Engineer: The target is the VWFD domain of chicken vitellogenin-1: STCEVSKGDFKTFDRMSFTCSFNKSCNVVVAQDCTEHPKFIITTRKVDHQSLSREVHINTSSANITICPAADSSLLVTCNKESVLSDSGVSEYEKDNIKIYKNGKTVIVEAPIHGLKNVNFDGEILKVTVASWMRGKTCGVCGNNDREKHNELLMPNHKLAHSCSAFVHSWVLLEETCS

The starting minibinder is: RPYEDDGEDVYESVLRTLAQLFGGRNPRLERQYRRRLEAIYRVHLAMLRVVIAELRSRPHSRGERERLLDQMDMIMEMAVDAFMAVIAEAKRRL

A model of the two together, with the target as the first chain:
Amino acid sequence: STCEVSKGDFKTFDRMSFTCSFNKSCNVVVAQDCTEHPKFIITTRKVDHQSLSREVHINTSSANITICPAADSSLLVTCNKESVLSDSGVSEYEKDNIKIYKNGKTVIVEAPIHGLKNVNFDGEILKVTVASWMRGKTCGVCGNNDREKHNELLMPNHKLAHSCSAFVHSWVLLEETCS
Amino acid sequence: RPYEDDGEDVYESVLRTLAQLFGGRNPRLERQYRRRLEAIYRVHLAMLRVVIAELRSRPHSRGERERLLDQMDMIMEMAVDAFMAVIAEAKRRL
């Protein structure tokens, strides 16, 4: 199952599509392992309140990965706060069950042992594909991956949101860090 | 084949991690750990394939199908836990 997030357009793991304007520069939970022992959390935020550019954070027990746009529109990737893929001739990085590489402008992260088949980000479109056994186990704006569309707007408090705006806002992390 | 493909991806990723940990040092010990990872993979793949064969054997009700999918999910989670335990042990010995 694949979730897709682009600007204000969302397509959840269970193929529900919606459009939602969210102009704050807040970290929003895209997809998280919401079992008793979470293996990953993926968040995204606007670089600042005026920017259309977004950064992506992928956190696992093996690594904390950040994908940020540079001034020249290329993507800078860090893994545990160290720059990766920045050296001339280096096209991929792999350590501790985390593989990171570029295909054209797109950064791809694979962490199969953590249930992340791949995370694709090209600076505009974020795509998250989770492993087969993560069915019914995710939460966030991408939904719970249970093959049902009717419960996709489930907020962290387990209530259904009445609007997409309320839904997206409910998945903001550390609201005090919004800009 | 999503479960089998995902299981293979996990196994291959773990093998590459093990090879990196050893870096060509102590190939006898590395082979011992590699054999343990292979055994984990083969046992869990066999368990997974029993459930897949049952899913393919006849039509199932929605509840029956959900229980079989839950079994497959559990097999994968157990394999993942076992792989991680082997890697953690190898790290402690190095």
């Amino acid at each position: 199952s694949t979730c897709e997030v682009s600007k204000g357009d969302f397509k959840t793991f269970d193929r529900m599509s919606f459009t939602c304007s969210f102009n704050k520069s807040c970290n929003v939970v895209v997809a998280q392992d919401c079992t008793e022992h979470p293996k990953f959390i993926i968040t995204t935020r606007k670089v600042d309140h005026q920017s259309l550019s977004r950064e992506v954070h992928i956190n696992t027990s093996s690594a904390n990965i950040t994908i940020c746009p540079a001034a020249d529109s290329s993507l800078l990737v860090t893994c545990n706060k160290e720059s990766v893929l920045s050296d001339s001739g280096v096209s991929e990085y792999e350590k501790d069950n985390i593989k990171i590489y570029k295909n054209g402008k797109t950064v791809i992260v694979e962490a199969p042992i953590h249930g992340l088949k791949n995370v694709n980000f090209d600076g505009e479109i974020l795509k998250v594909t989770v492993a087969s056994w993560m069915r019914g186990k995710t939460c966030g704006v991408c939904g719970n991956n249970d093959r049902e569309k009717h419960n996709e707007l489930l907020m962290p408090n387990h209530k259904l949101a009445h609007s997409c705006s309320a839904f997206v806002h409910s998945w903001v992390l550390l609201e005090e860090t919004c800009s | 084949r999503p479960y089998e493909d995902d299981g293979e991806d996990v196994y291959e990723s773990v093998l590459r991690t093990l090879a990196q940990l050893f870096g060509g040092r102590n190939p006898r010990l590395e082979r011992q750990y590699r054999r343990r990872l292979e055994a984990i993979y083969r046992v869990h793949l066999a368990m997974l394939r029993v459930v897949i064969a049952e899913l393919r054997s006849r039509p199932h009700s929605r509840g029956e199908r959900e229980r079989l999918l839950d079994q497959m999910d559990m097999i994968m989670e157990m394999a993942v836990d076992a792989f991680m335990a082997v890697i953690a042990e190898a790290k402690r010995r190095l």

Analyst: All structures here are computed, so every effect on binding is a prediction rather than a measurement.

Engineer: What does Q20S do, in the binder's first helix?

Analyst: It is predicted to be harmless. Gln20 hydrogen-bonds to the backbone of the target's Glu94, while the shorter serine makes no lasting contact. That bond appears dispensable, but nothing is gained, so the starting design remains the parent.

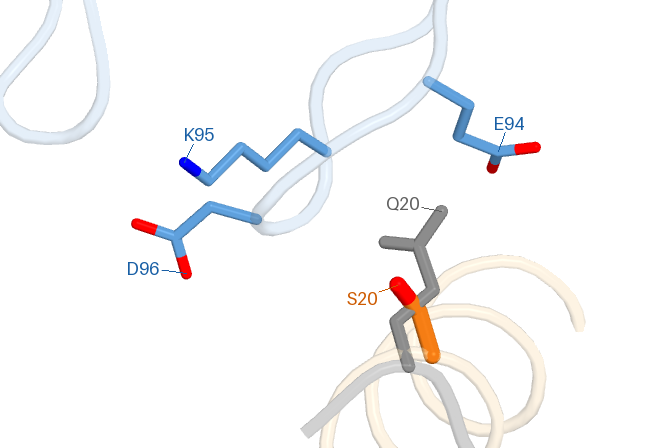
Q20S near the target's Glu94, Lys95 and Asp96, with the old side chain gray, the new one orange and target residues blue. Throughout, dashed lines are the polar contacts of just the one model drawn; a bond that most other predictions lack is treated as absent in the text.

Engineer: What about D6M, near the start of that helix?

Analyst: The predicted effect is strongly negative. Asp6 forms a salt bridge with the target's Lys117, hydrogen-bonds to the side chain and backbone of Ser132, and rests against Ala131 and Trp133. With methionine, the binder has no reliable placement on the target. Losing the carboxylate probably removes an anchor, since methionine has no charge and hydrogen-bonds poorly.

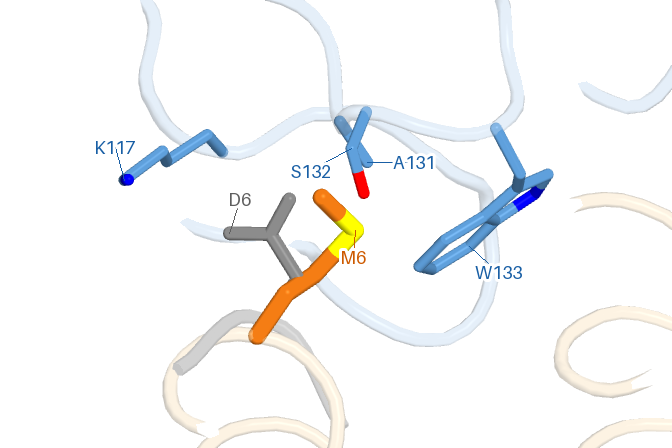
D6M laid onto the parent's pose, with the target's Lys117, Ala131, Ser132 and Trp133.

Engineer: How does R16L fare in the same helix?

Analyst: It is predicted to bind more weakly. Arg16 both lies against the target's Glu94 and pairs with its charge. Leucine keeps only the packing, which suggests that the charge matters. Elsewhere, binder Val14 loses its backbone hydrogen bond to target Asn97, and binder Asp73 stops packing against target Arg135.

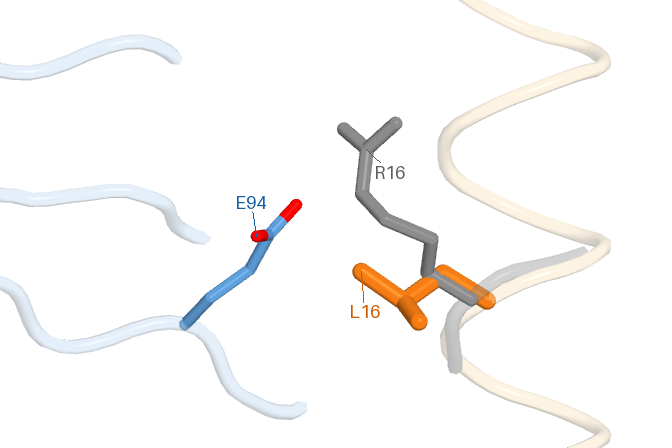
R16L beside the target's Glu94.

Engineer: And V14W, two positions earlier?

Analyst: The modelled interaction gets much weaker. Val14 engages the target's Asn97 through a backbone hydrogen bond, which tryptophan could in principle also make. Yet the variant settles into no dependable pose. The large ring may crowd its surroundings, though there are no trustworthy new contacts to confirm this.

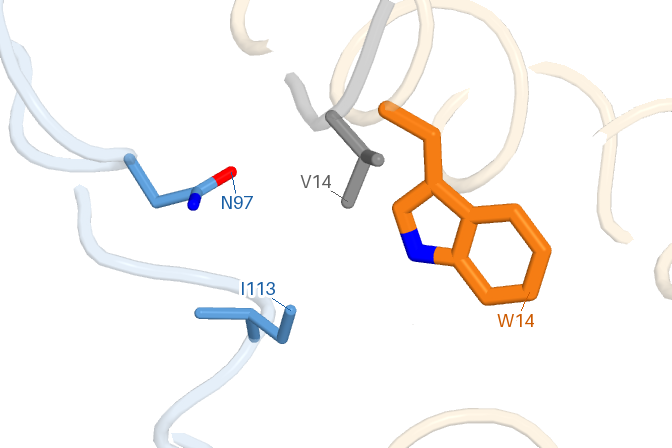
V14W laid onto the parent's pose, with the target's Asn97 and Ile113.

Engineer: What happens with D70M, in the binder's third helix?

Analyst: Predicted binding is essentially unchanged. Asp70 has a salt bridge to the target's Arg135, which methionine only grazes, and binder Thr17 picks up packing against target Asn97. In the parent, binder Glu66 and Asp73 also pair with Arg135, so they may cover the loss. The substitution is not kept.

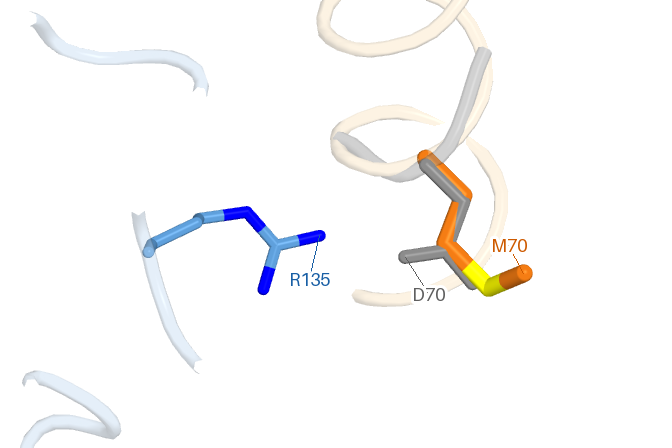
D70M beside the target's Arg135.

Engineer: Further along that helix, what does F83T do?

Analyst: It is predicted to be very harmful. Phenylalanine and threonine both just brush the target's Ile113, so direct contact doesn't explain it. However, binder Val14 loses its hydrogen bond to target Asn97, and binder Asp73 loses its salt bridge to target Lys137. Phe83 may support the binder's own helix packing in a way that a small, polar residue cannot.

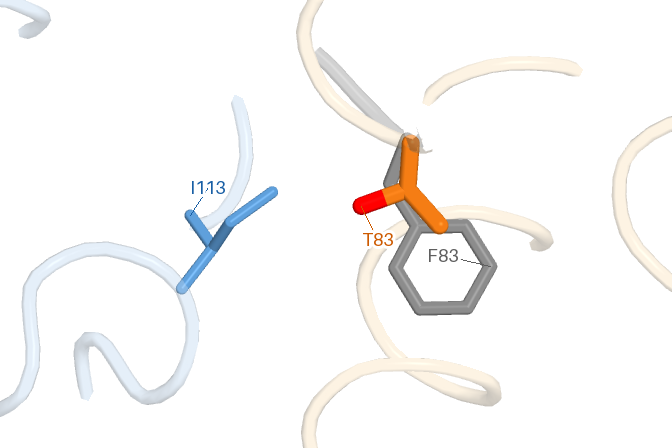
F83T near the target's Ile113.

Engineer: Back in the first helix, how about Q20W?

Analyst: The predicted effect is neutral. Glutamine's hydrogen bond to the backbone of target Glu94 gives way to tryptophan lying against target Lys95. Both a small side chain and a bulky one are tolerated here, and neither displaces the parent.

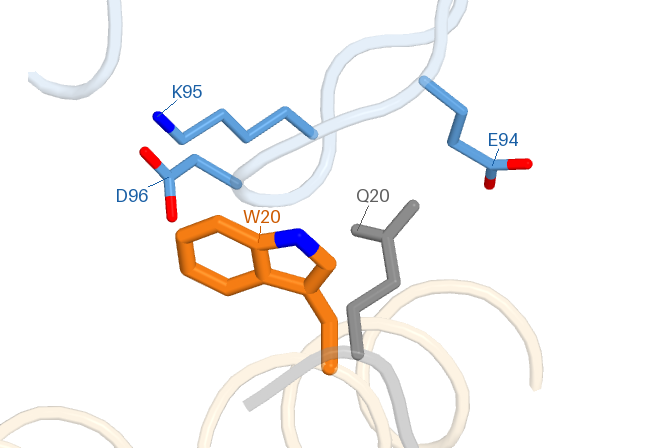
Q20W near the target's Glu94, Lys95 and Asp96.

Engineer: What does V14H give?

Analyst: This variant is predicted to bind far more weakly. As with tryptophan, no convincing pose emerges, so the parent's backbone bond to target Asn97 has no clear counterpart. Histidine is smaller and more polar than tryptophan, but both are rings larger than valine, which points to limited room at this position.

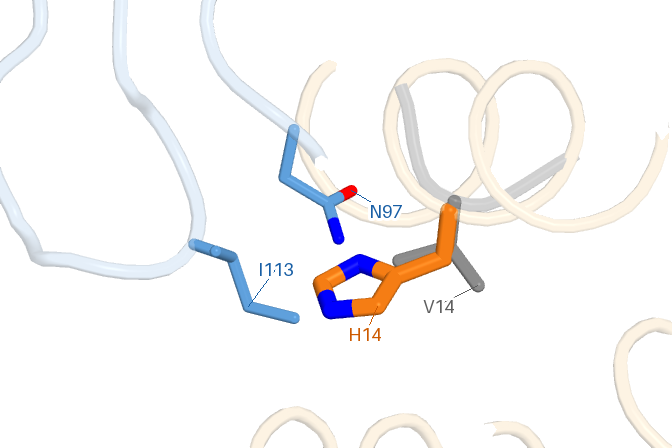
V14H laid onto the parent's pose, with the target's Asn97 and Ile113.

Engineer: What about V50A, in the binder's second helix?

Analyst: It is predicted to be helpful, and this variant becomes the parent. Neither valine nor alanine makes steady contact with the target, and the only contact change is that binder Val10 stops packing against target Ile113. The contacts don't account for the gain. Alanine favors helices more than valine does, so an effect within the binder is plausible.

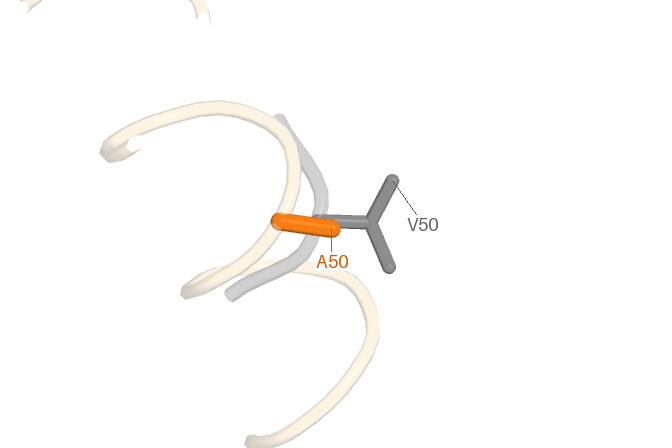
V50A, with no target residue close enough to be drawn.

Engineer: With Ala50 in place, what does D70N do?

Analyst: The modelled interaction stays about as strong, so the parent is unchanged. Asparagine replaces the salt bridge to target Arg135 with a hydrogen bond. Together with the methionine round, this suggests that position 70 does not need its charge.

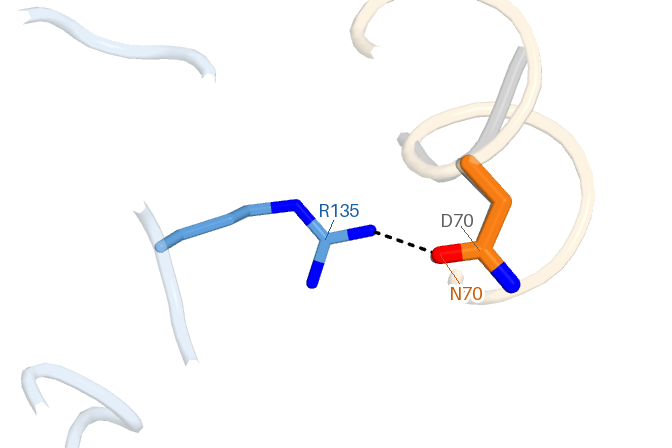
D70N beside the target's Arg135.

Engineer: And Y3R, near the binder's N-terminus?

Analyst: That has a large negative predicted effect. Tyr3 sits against the target's Ser132 and Trp133, while the arginine variant cannot be placed with confidence. The aromatic ring probably suits Trp133 better than a flexible, charged chain does, and the target's nearby Arg135 may repel the new charge.

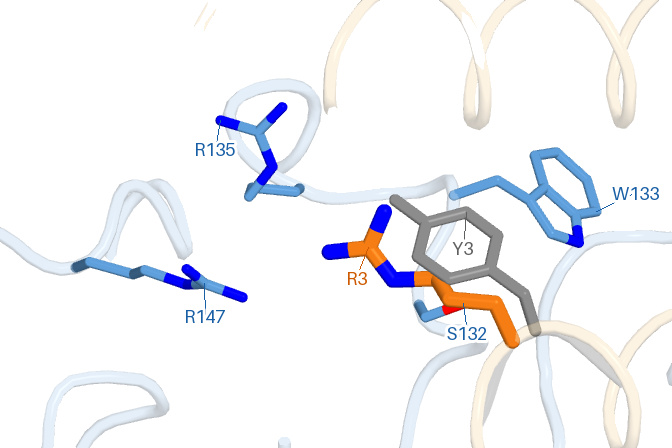
Y3R laid out beside the target's Ser132, Trp133, Arg135 and Arg147.

Engineer: How does V10W turn out, in the first helix?

Analyst: The modelled interaction weakens sharply. Val10 packs against the target's Pro112 and Trp133. Tryptophan keeps both and reaches Ile113, while binder Glu77 and Phe83 gain packing against Trp133 and Ile113, respectively. But binder Ser13 no longer packs against Pro112, Leu69 loses its backbone hydrogen bond to target Arg135, and Asp73 loses its salt bridge to target Lys137. The extra bulk seems to shift the helices, costing more than the added packing returns.

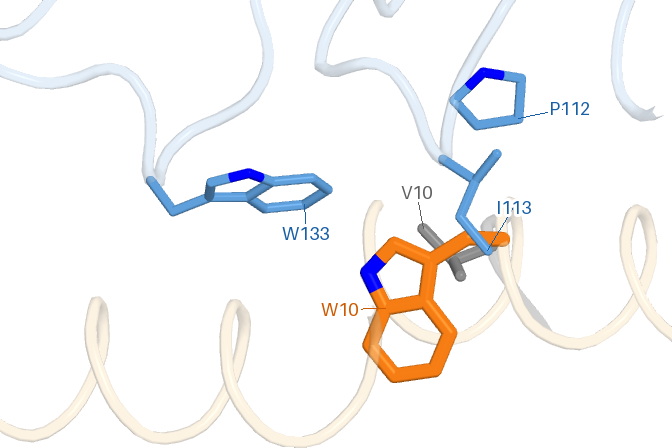
V10W among the target's Pro112, Ile113 and Trp133.

Engineer: What about T17N, further along the same helix?

Analyst: The binder is predicted to bind more tightly, so Asn17 joins Ala50 in the parent. Thr17 hydrogen-bonds to both the side chain and backbone of the target's Asn97. Asparagine gives up the backbone bond, keeps a side-chain bond and also packs against Asn97, while binder Asp9 stops packing against target Pro112. Amides can both donate and accept hydrogen bonds, and the two may simply fit together better in this target loop.

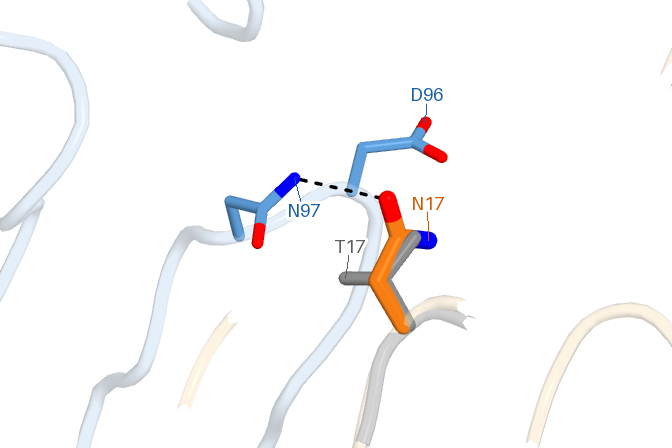
T17N near the target's Asp96 and Asn97.

Engineer: On that parent, what does Q20D do?

Analyst: It is predicted to be harmful. The hydrogen bond to the backbone of target Glu94 disappears, and aspartate finds no stable partner. Serine also lost that bond without penalty, so the likelier cause is a negative charge near the target's acidic Glu94 and Asp96. Binder Arg16 is no longer close to the like-charged target Lys99, but any relief there is evidently not enough.

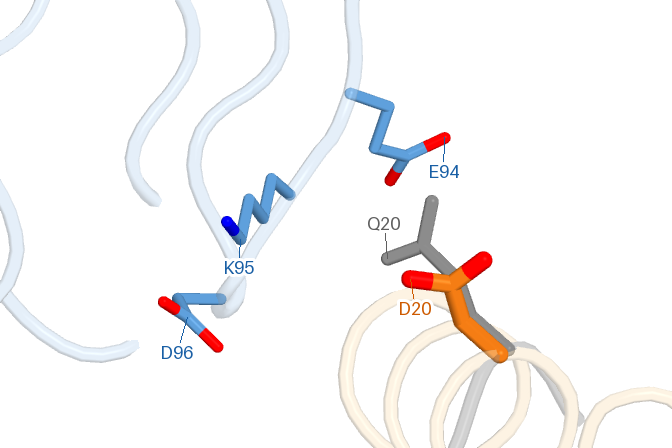
Q20D near the target's Glu94, Lys95 and Asp96.

Engineer: And R16Q?

Analyst: The predicted effect is negative. Glutamine still packs against target Glu94 and avoids arginine's like-charge encounter with Lys99, but the salt bridge is gone. Binder Val10 regains target Ile113, while Asn17 and Leu69 lose their hydrogen bonds to target Asn97 and Arg135. As with leucine, packing seems unable to replace the charge pair.

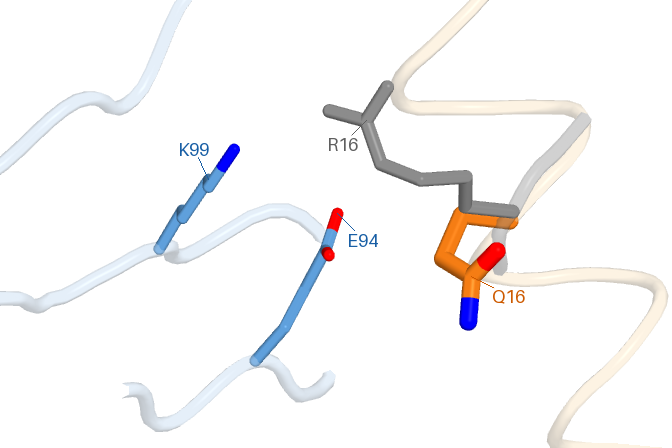
R16Q with the target's Glu94 and Lys99.

Engineer: Which design comes out best overall?

Analyst: The one carrying T17N+V50A. It has a confidently modelled interface and is predicted to bind much more tightly than the start. Its sequence is: RPYEDDGEDVYESVLRNLAQLFGGRNPRLERQYRRRLEAIYRVHLAMLRAVIAELRSRPHSRGERERLLDQMDMIMEMAVDAFMAVIAEAKRRL

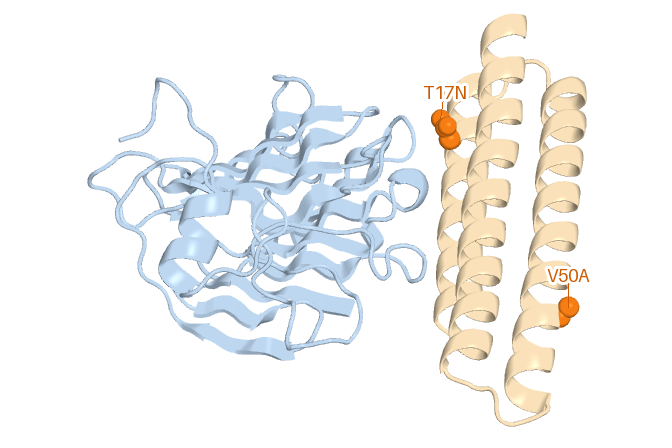
The final complex, with the target pale blue, the binder pale orange and the T17N+V50A side chains as orange spheres.

Engineer: So what does this target want from a binder?

Analyst: In the binder's first helix, the predictions favor aromatic Tyr3 against target Trp133, acidic Asp6 for Lys117 and Ser132, and compact Val10 against Pro112 and Trp133. They also favor positively charged Arg16 opposite target Glu94, and an amide at 17 facing Asn97.

In the third helix, binder Arg62 pairs with target Glu148, Glu66 and Asp73 with Arg135, and Asp73 also with Lys137. Hydrophobic Met76 covers target Trp133, while Val80 and Met84 cover Ile113. Those contacts persist in the final model, though no round tests them directly. Phe83 and Ala50 are also favored, probably for their roles within the binder.

Positions 20 and 70 are more forgiving. The predictions argue against aspartate at 20, bulky rings at 10 or 14, arginine at 3, threonine at 83, and removing the charge at 6 or 16.